The target is a bacterial putative pre-16S rRNA nuclease: MKTILCLDLGTAHTGIAISREGMLAEPLATIFESQKDKLLGKLLPFIAKNNPETIVIGVPHHGPLVETASSLKKELQKVFSGKIVLFSEDFSSRSARSLLKKSGKTLMRRKKSEHQTAAAIILEDYLDNADN

The starting design is a 78-residue minibinder: NNLSYEELERIVKELALKYFEAVKAANAANGEPDFNEADIMSSMADVFEDLKAMGLSKKQLRKAKKIGFAYLYQLQDQ

Co-folded model of the target and the binder:
Amino acid sequence: MKTILCLDLGTAHTGIAISREGMLAEPLATIFESQKDKLLGKLLPFIAKNNPETIVIGVPHHGPLVETASSLKKELQKVFSGKIVLFSEDFSSRSARSLLKKSGKTLMRRKKSEHQTAAAIILEDYLDNADN
Amino acid sequence: NNLSYEELERIVKELALKYFEAVKAANAANGEPDFNEADIMSSMADVFEDLKAMGLSKKQLRKAKKIGFAYLYQLQDQ
């Protein structure tokens, strides 16, 4: 069984997605936490409940969240024995995510949590690369 | 199940369109915004569940995933 959690880090929130069969990513939850030293504690229940083999952390192109992602990986390594992957958006856009960006439609006003959906999009890109 | 690519594409698009129309109608009835990315992800999960019930191979499911996402984003852009 190949369970993967994917994290999309933001400044005040973290989107979480899951793939239980390694085939399709699904949005799971959003954690609202702006303090990075508290984020790990809020992630641990999701790790314990879902028992992933791999945690994927989306790494943005630039900005302060690049260091946040690296720091989170180091902290997770202390308590999680599975595989932790930093996955860059620079190498992921060959699929439906690329089509979404090309559509040009801004969805910032949508009421649904975009953070866990964004994490699912990242995880889909990861799964697509692993199948290659 | 031994489907040609053309048959797979037709079935995937029919399923995707079915869920797209159902979600749009539900969103309109609830005063919600139009079809967004979360709706795309949930619709693909529903399509995938139907395709798995048909006994498709792992390779066919990967192809179906690409067809389905591309079509749902295209429908969203309308």

The binder meets the site with its second and third helices. Binder M41 rests on target P27, A120 and I121, while binder F48 covers target M23 and L24. From helix 3, K65 and F69 lie against target L24 and E124, and Y73 reaches target A96 and L100. Everything here is computational: the structures are predicted, and each outcome comes from a calculation rather than an assay.

## Round 1

F69→S + D77→S underperforms the starting design in silico. In helix 3, F69 covers target L24 and E124, whereas D77 only grazes target S103. The variant cannot be placed reliably on the target. Losing the large ring is the likelier cause, though the mutations are not tested separately.

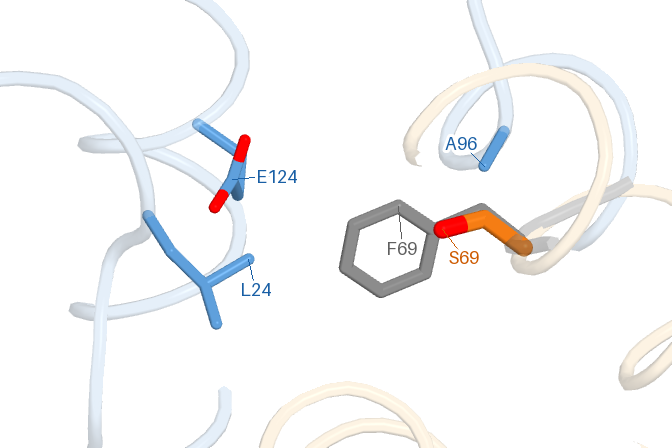
F69→S overlaid on the earlier pose, with the old side chain gray, the new one orange, and target L24, A96 and E124 blue. Dashes in these pictures mark polar contacts in a single prediction; some don't hold up in repeat predictions, and the text doesn't count them.

## Round 2

With F35→N + K52→R + F69→Y + Q76→A, the binder underperforms badly in silico and has no dependable pose. Beforehand, K52 pairs with target E21 and F69 lies on target L24 and E124, while the other two touch little or nothing. Tyrosine keeps the ring, but its hydroxyl may be awkward to bury there.

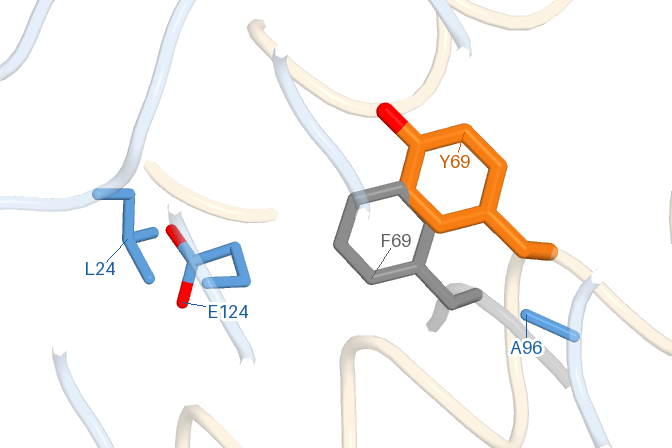
F69→Y beside target L24, A96 and E124.

## Round 3

E32→D + K65→T underperforms by a wide margin in silico. Loop residue E32 has no stable partner, but K65 hydrogen-bonds to the backbone of target M23 and forms a salt bridge with target E124. Threonine is short and uncharged, which plausibly explains why no clear pose emerges.

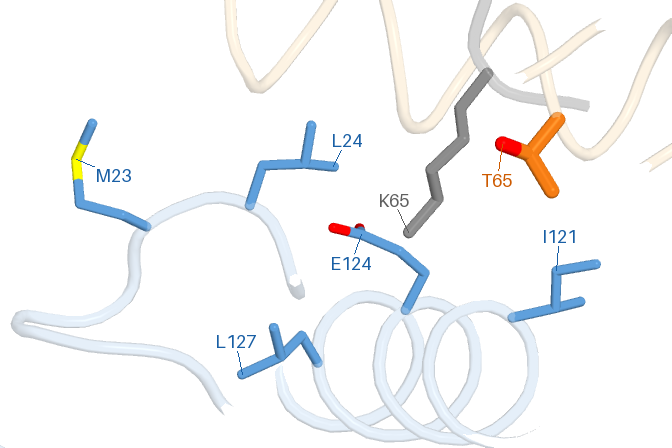
K65→T near target M23, L24 and E124.

## Round 4

The pair F35→M + D39→P underperforms in silico, so the starting sequence remains the working design. Neither original residue touches the target consistently, and the variant's placement is uncertain, so contacts offer no explanation. Proline, lacking a backbone amide hydrogen, might disturb helix 2.

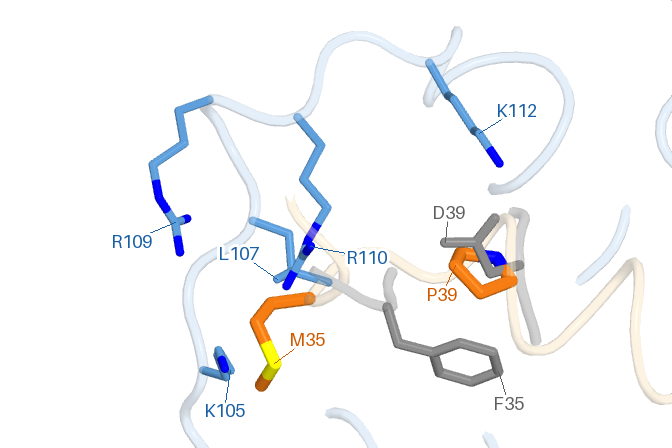
F35→M + D39→P overlaid on the earlier pose, near target L107, R109 and R110.

## Round 5

M41→F + F48→M outperforms in silico and becomes the working design. Both positions are in helix 2, and the pose shifts. F41 retains methionine's contacts with target P27, A120 and I121 and adds T117 and E124, while M48 covers target M23 and L24 as phenylalanine did. A broad, rigid ring probably fills the surface around A120 better, although either mutation could contribute.

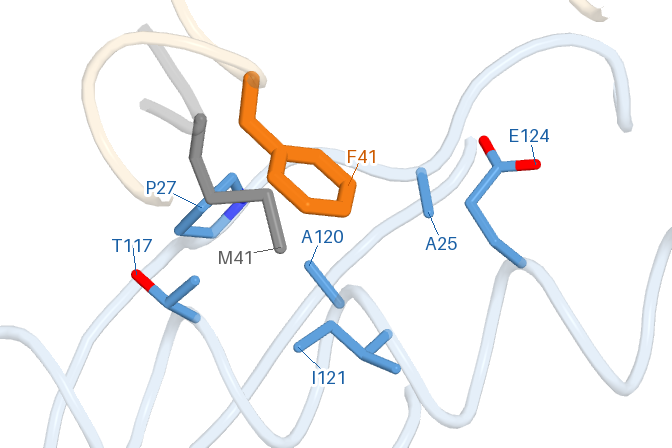
M41→F against target P27, T117, A120, I121 and E124.

## Round 6

F41→I + M48→L + L61→I + R62→K heavily underperforms in silico, leaving no trustworthy pose. These mutations remove the F41 ring and alter three residues touching target M23, including R62, which also pairs with target D131. Each swap preserves hydrophobicity or charge, so shape and reach may matter here as well.

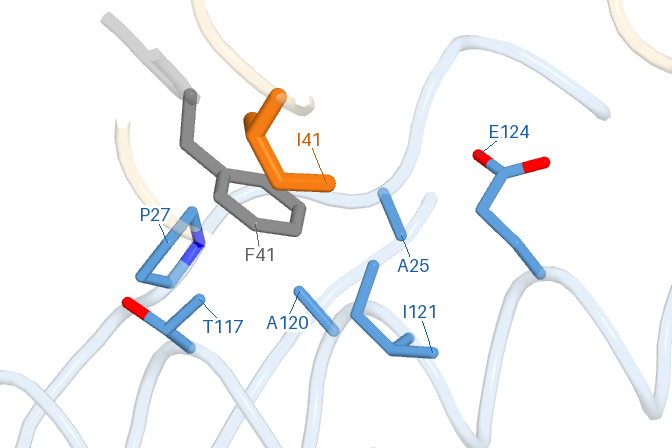
F41→I near target P27, A120 and I121.

## Round 7

In silico, E37→Y + K65→R underperforms by a long way. In helix 2, E37 skims target T117 and I121, whereas Y37 meets target L99 in a shifted pose. R65 keeps lysine's contacts and adds salt bridges to target D128 and D131. Those extra charge pairs do not ensure a better result, and the bulky tyrosine may be displacing the binder.

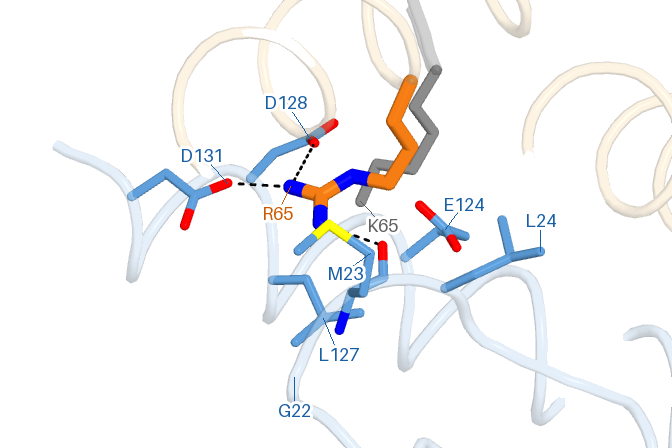
K65→R with target M23, E124, D128 and D131.

## Round 8

K13→E + N36→V + Q76→M + D77→A outperforms in silico, and all four mutations carry forward. None of the old residues has a stable partner. Now V36, in the binder's loop, lies against target M108, R109 and R110. At the end of helix 3, M76 brushes target L100 and L107, and A77 brushes target L100 and K105.

The pose shifts, binder Y73 picks up target A96, and E13 in helix 1 stays out of contact. Nonpolar side chains plausibly suit these leucines, the methionine and the carbon stems of the basic residues, but no single mutation can claim the gain.

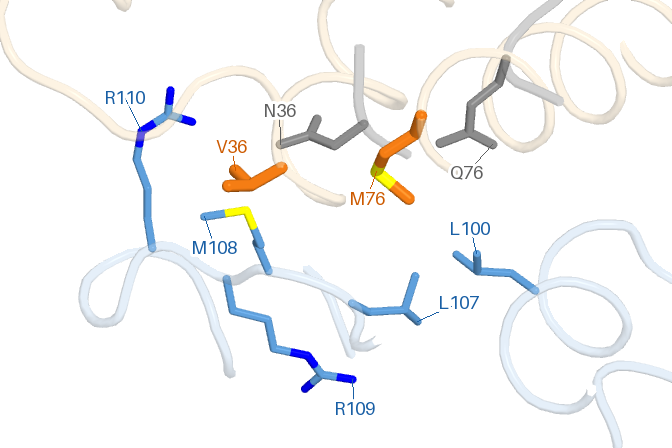
N36→V + Q76→M beside target L100, L107, M108, R109 and R110.

## Round 9

The combination L61→A + K65→F underperforms severely in silico and cannot be positioned with confidence. Alanine shortens a side chain that touches target M23. Phenylalanine can reproduce neither K65's hydrogen bond to that residue's backbone nor its salt bridges, now to target E124 and D128. Hydrophobic bulk seems a poor substitute for the charged tip.

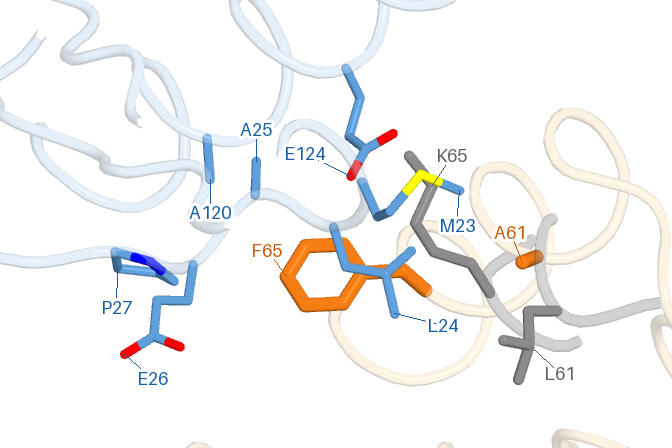
L61→A + K65→F near target M23, L24 and E124.

## Round 10

M48→L + K52→R + L61→I + R62→M underperforms the working design in silico. L48 keeps target L24 but loses M23, which binder I61 and M62 still touch. Salt bridges disappear between binder position 52 and target E21, position 62 and target D131, and K65 and target D128. New packing by binder P33, F41 and M44 apparently fails to compensate.

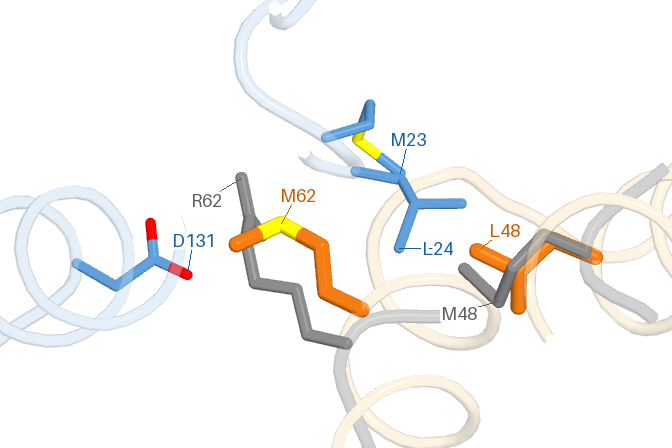
M48→L + R62→M with target M23, L24 and D131.

## Round 11

With V12→A + A38→Q, the binder outperforms in silico, and both mutations join the working design. In helix 2, A38 only grazes target S113 and T117. Q38 reaches target R109, R110 and T117 and hydrogen-bonds to the backbone of R110 and K112. Nearby, binder E37 gains target L107 while binder V36 loses target R109.

Position 12, in helix 1, has no stable contact either way, so glutamine is the likelier contributor. Its amide suits the exposed backbone of a loop.

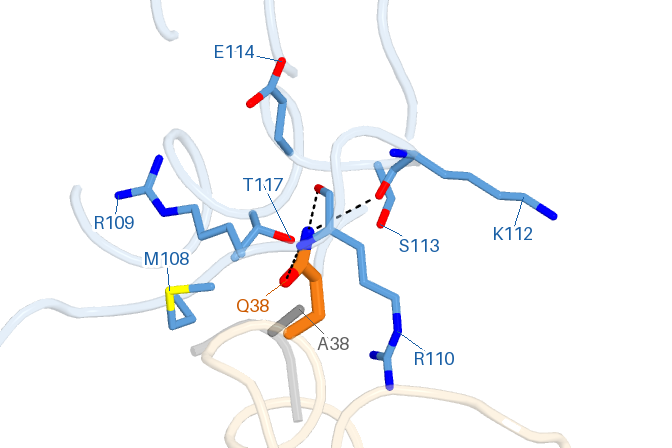
A38→Q beside target R109, R110, K112 and T117.

## Round 12

M44→F + F69→D underperforms sharply in silico, with no reliable placement. M44, in helix 2, makes only glancing contact with target L24. Aspartate at 69 would strip the cover from that leucine and put a negative charge beside target E124, a probable penalty, though the bulkier F44 could also interfere.

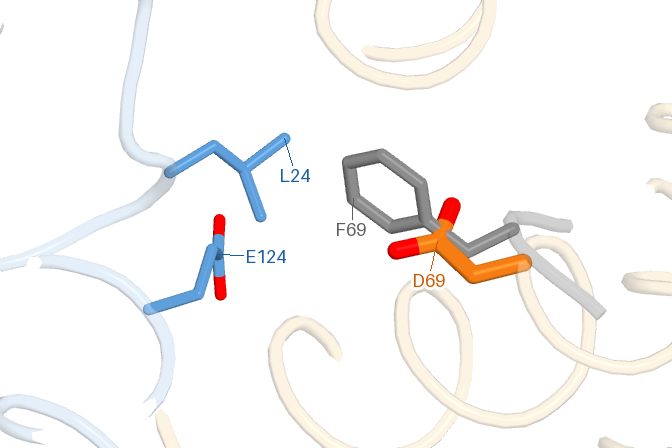
F69→D beside target L24 and E124.

## Round 13

The set V36→W + F41→I + K52→T + Y73→F greatly underperforms in silico. I41 loses target T117, F73 trades target L107 for A96, W36 adds target R109, and position 52 has no stable partner before or after. Binder N27 and D39 also lose their polar links to target R110. Weaker engagement of that loop may outweigh new contacts around target E21 and L24.

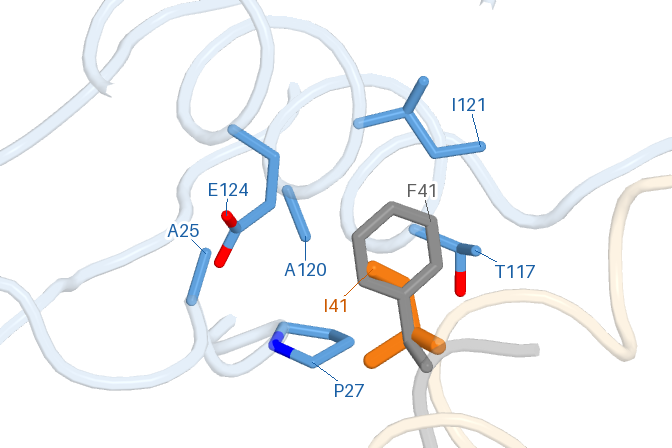
F41→I against target P27, T117, A120 and I121.

## Round 14

V36→G + Q38→I + M48→F + A77→N underperforms by a large margin in silico. G36 lets go of target M108 and R110, and I38 gives up glutamine's hydrogen bonds, meeting target P27 in a shifted pose. N77 loses alanine's packing on target L100 and K105 and its backbone hydrogen bond to K105. F48 keeps the same partners, so the other three mutations look more responsible.

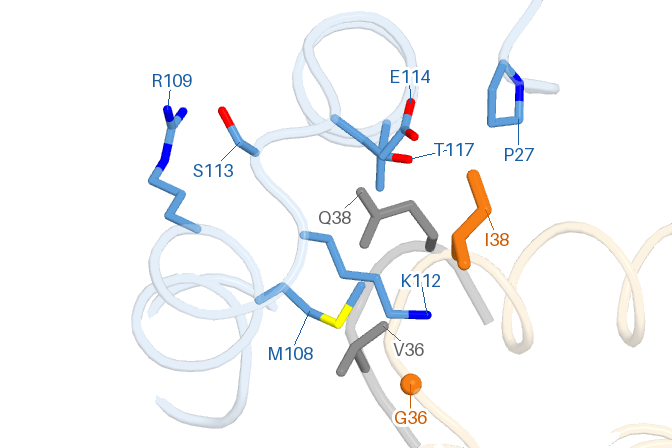
V36→G + Q38→I near target P27, M108, R109 and T117.

## Round 15

In silico, A70→Q + A77→D underperforms. Position 70, in helix 3, skims target A96 either way. D77 leaves target L100 and K105 for faint contact with T106 and R109. The pose shifts, and although binder E37 gains a salt bridge to target R110, binder N27 and V36 lose their contacts with that loop. Aspartate may fit poorly beside the leucine.

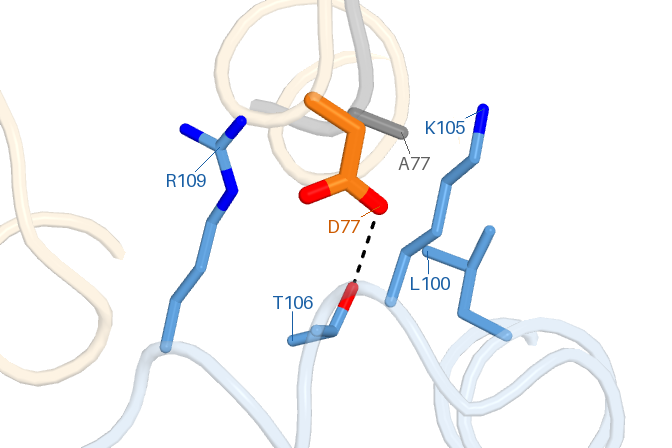
A77→D with target L100, K105, T106 and R109.

## Round 16

Q38→V + F41→Y underperforms markedly in silico. Y41 touches the same target residues as phenylalanine, whereas V38 reaches only target S113 and T117, without the backbone hydrogen bonds. Binder V36, E37 and Y73 also lose contacts with the target loop. The missing amide is the more visible explanation, but a cost from tyrosine's hydroxyl remains possible.

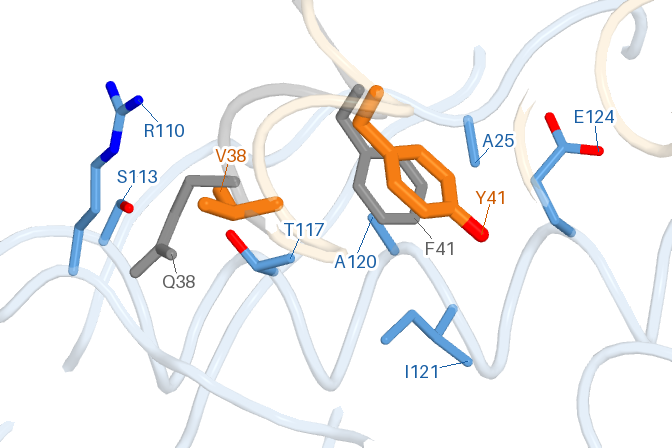
Q38→V + F41→Y near target R110, S113, T117 and I121.

## Round 17

With Q38→Y + D39→R + M44→F + Y73→E, the design underperforms badly in silico and its pose is unresolved. D39 pairs with target R110, so arginine there would probably be repelled. The variant also gives up Q38's amide and the Y73 ring lying on target R97, L100 and L107, and it enlarges position 44 beside target L24. Any of these could hurt.

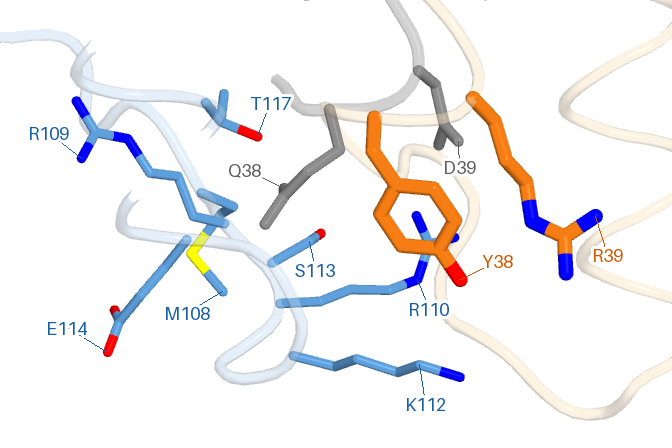
Q38→Y + D39→R overlaid on the earlier pose, near target R109, R110 and K112.

## Round 18

Q38→H + Y73→A strongly underperforms in silico. H38 touches target S113 and T117 but, although polar, does not reproduce glutamine's hydrogen bonds. A73 keeps none of tyrosine's contacts. The pose shifts and binder N27 and V36 release the target loop, suggesting that these contacts support one another.

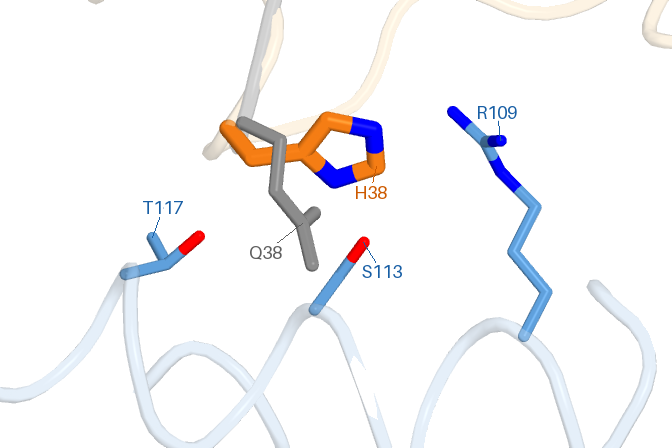
Q38→H near target R109, S113 and T117, with the old binder overlaid on the new pose.

## What this target wants

The best design comes from round 11 and far outperforms the start in silico. It carries V12→A + K13→E + N36→V + A38→Q + M41→F + F48→M + Q76→M + D77→A.

Its sequence is: NNLSYEELERIAEELALKYFEAVKAANAANGEPDFVEQDIFSSMADVMEDLKAMGLSKKQLRKAKKIGFAYLYQLMAQ

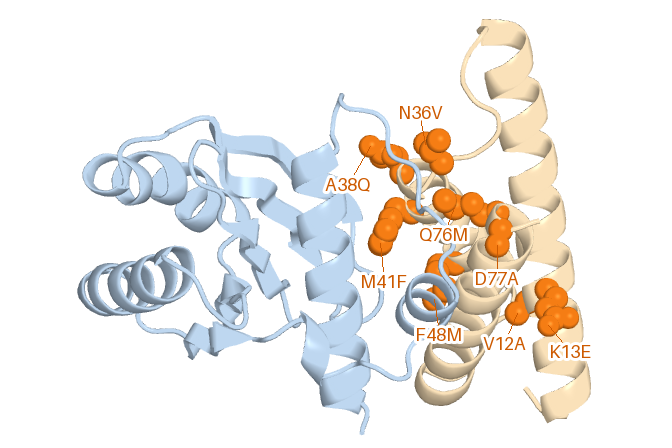
The final complex, with the target pale blue, the binder pale orange and the side chains that differ from the start as orange spheres.

The predictions favor a hydrophobic center: phenylalanine at binder position 41 against target P27, A120 and I121, methionine at 48 over target M23 and L24, and phenylalanine at 69 on target L24. Beside these, they favor lysine at 65 to link the target's M23 backbone with E124, and arginine at 62 facing target D131.

Along the target loop from K105 to S113, predicted binding is best with glutamine at 38 for backbone hydrogen bonds, valine at 36 for packing, and acidic residues at 37 and 39 facing the arginines. Binder Y73, M76 and a small A77 cover the patch around target L100 and L107.

The predictions disfavor replacing Q38, F41, K65 or F69, even with similar residues, as well as removing the ring at 73 or putting a polar side chain at 77. Since every round combines mutations, these preferences for individual positions remain inferences.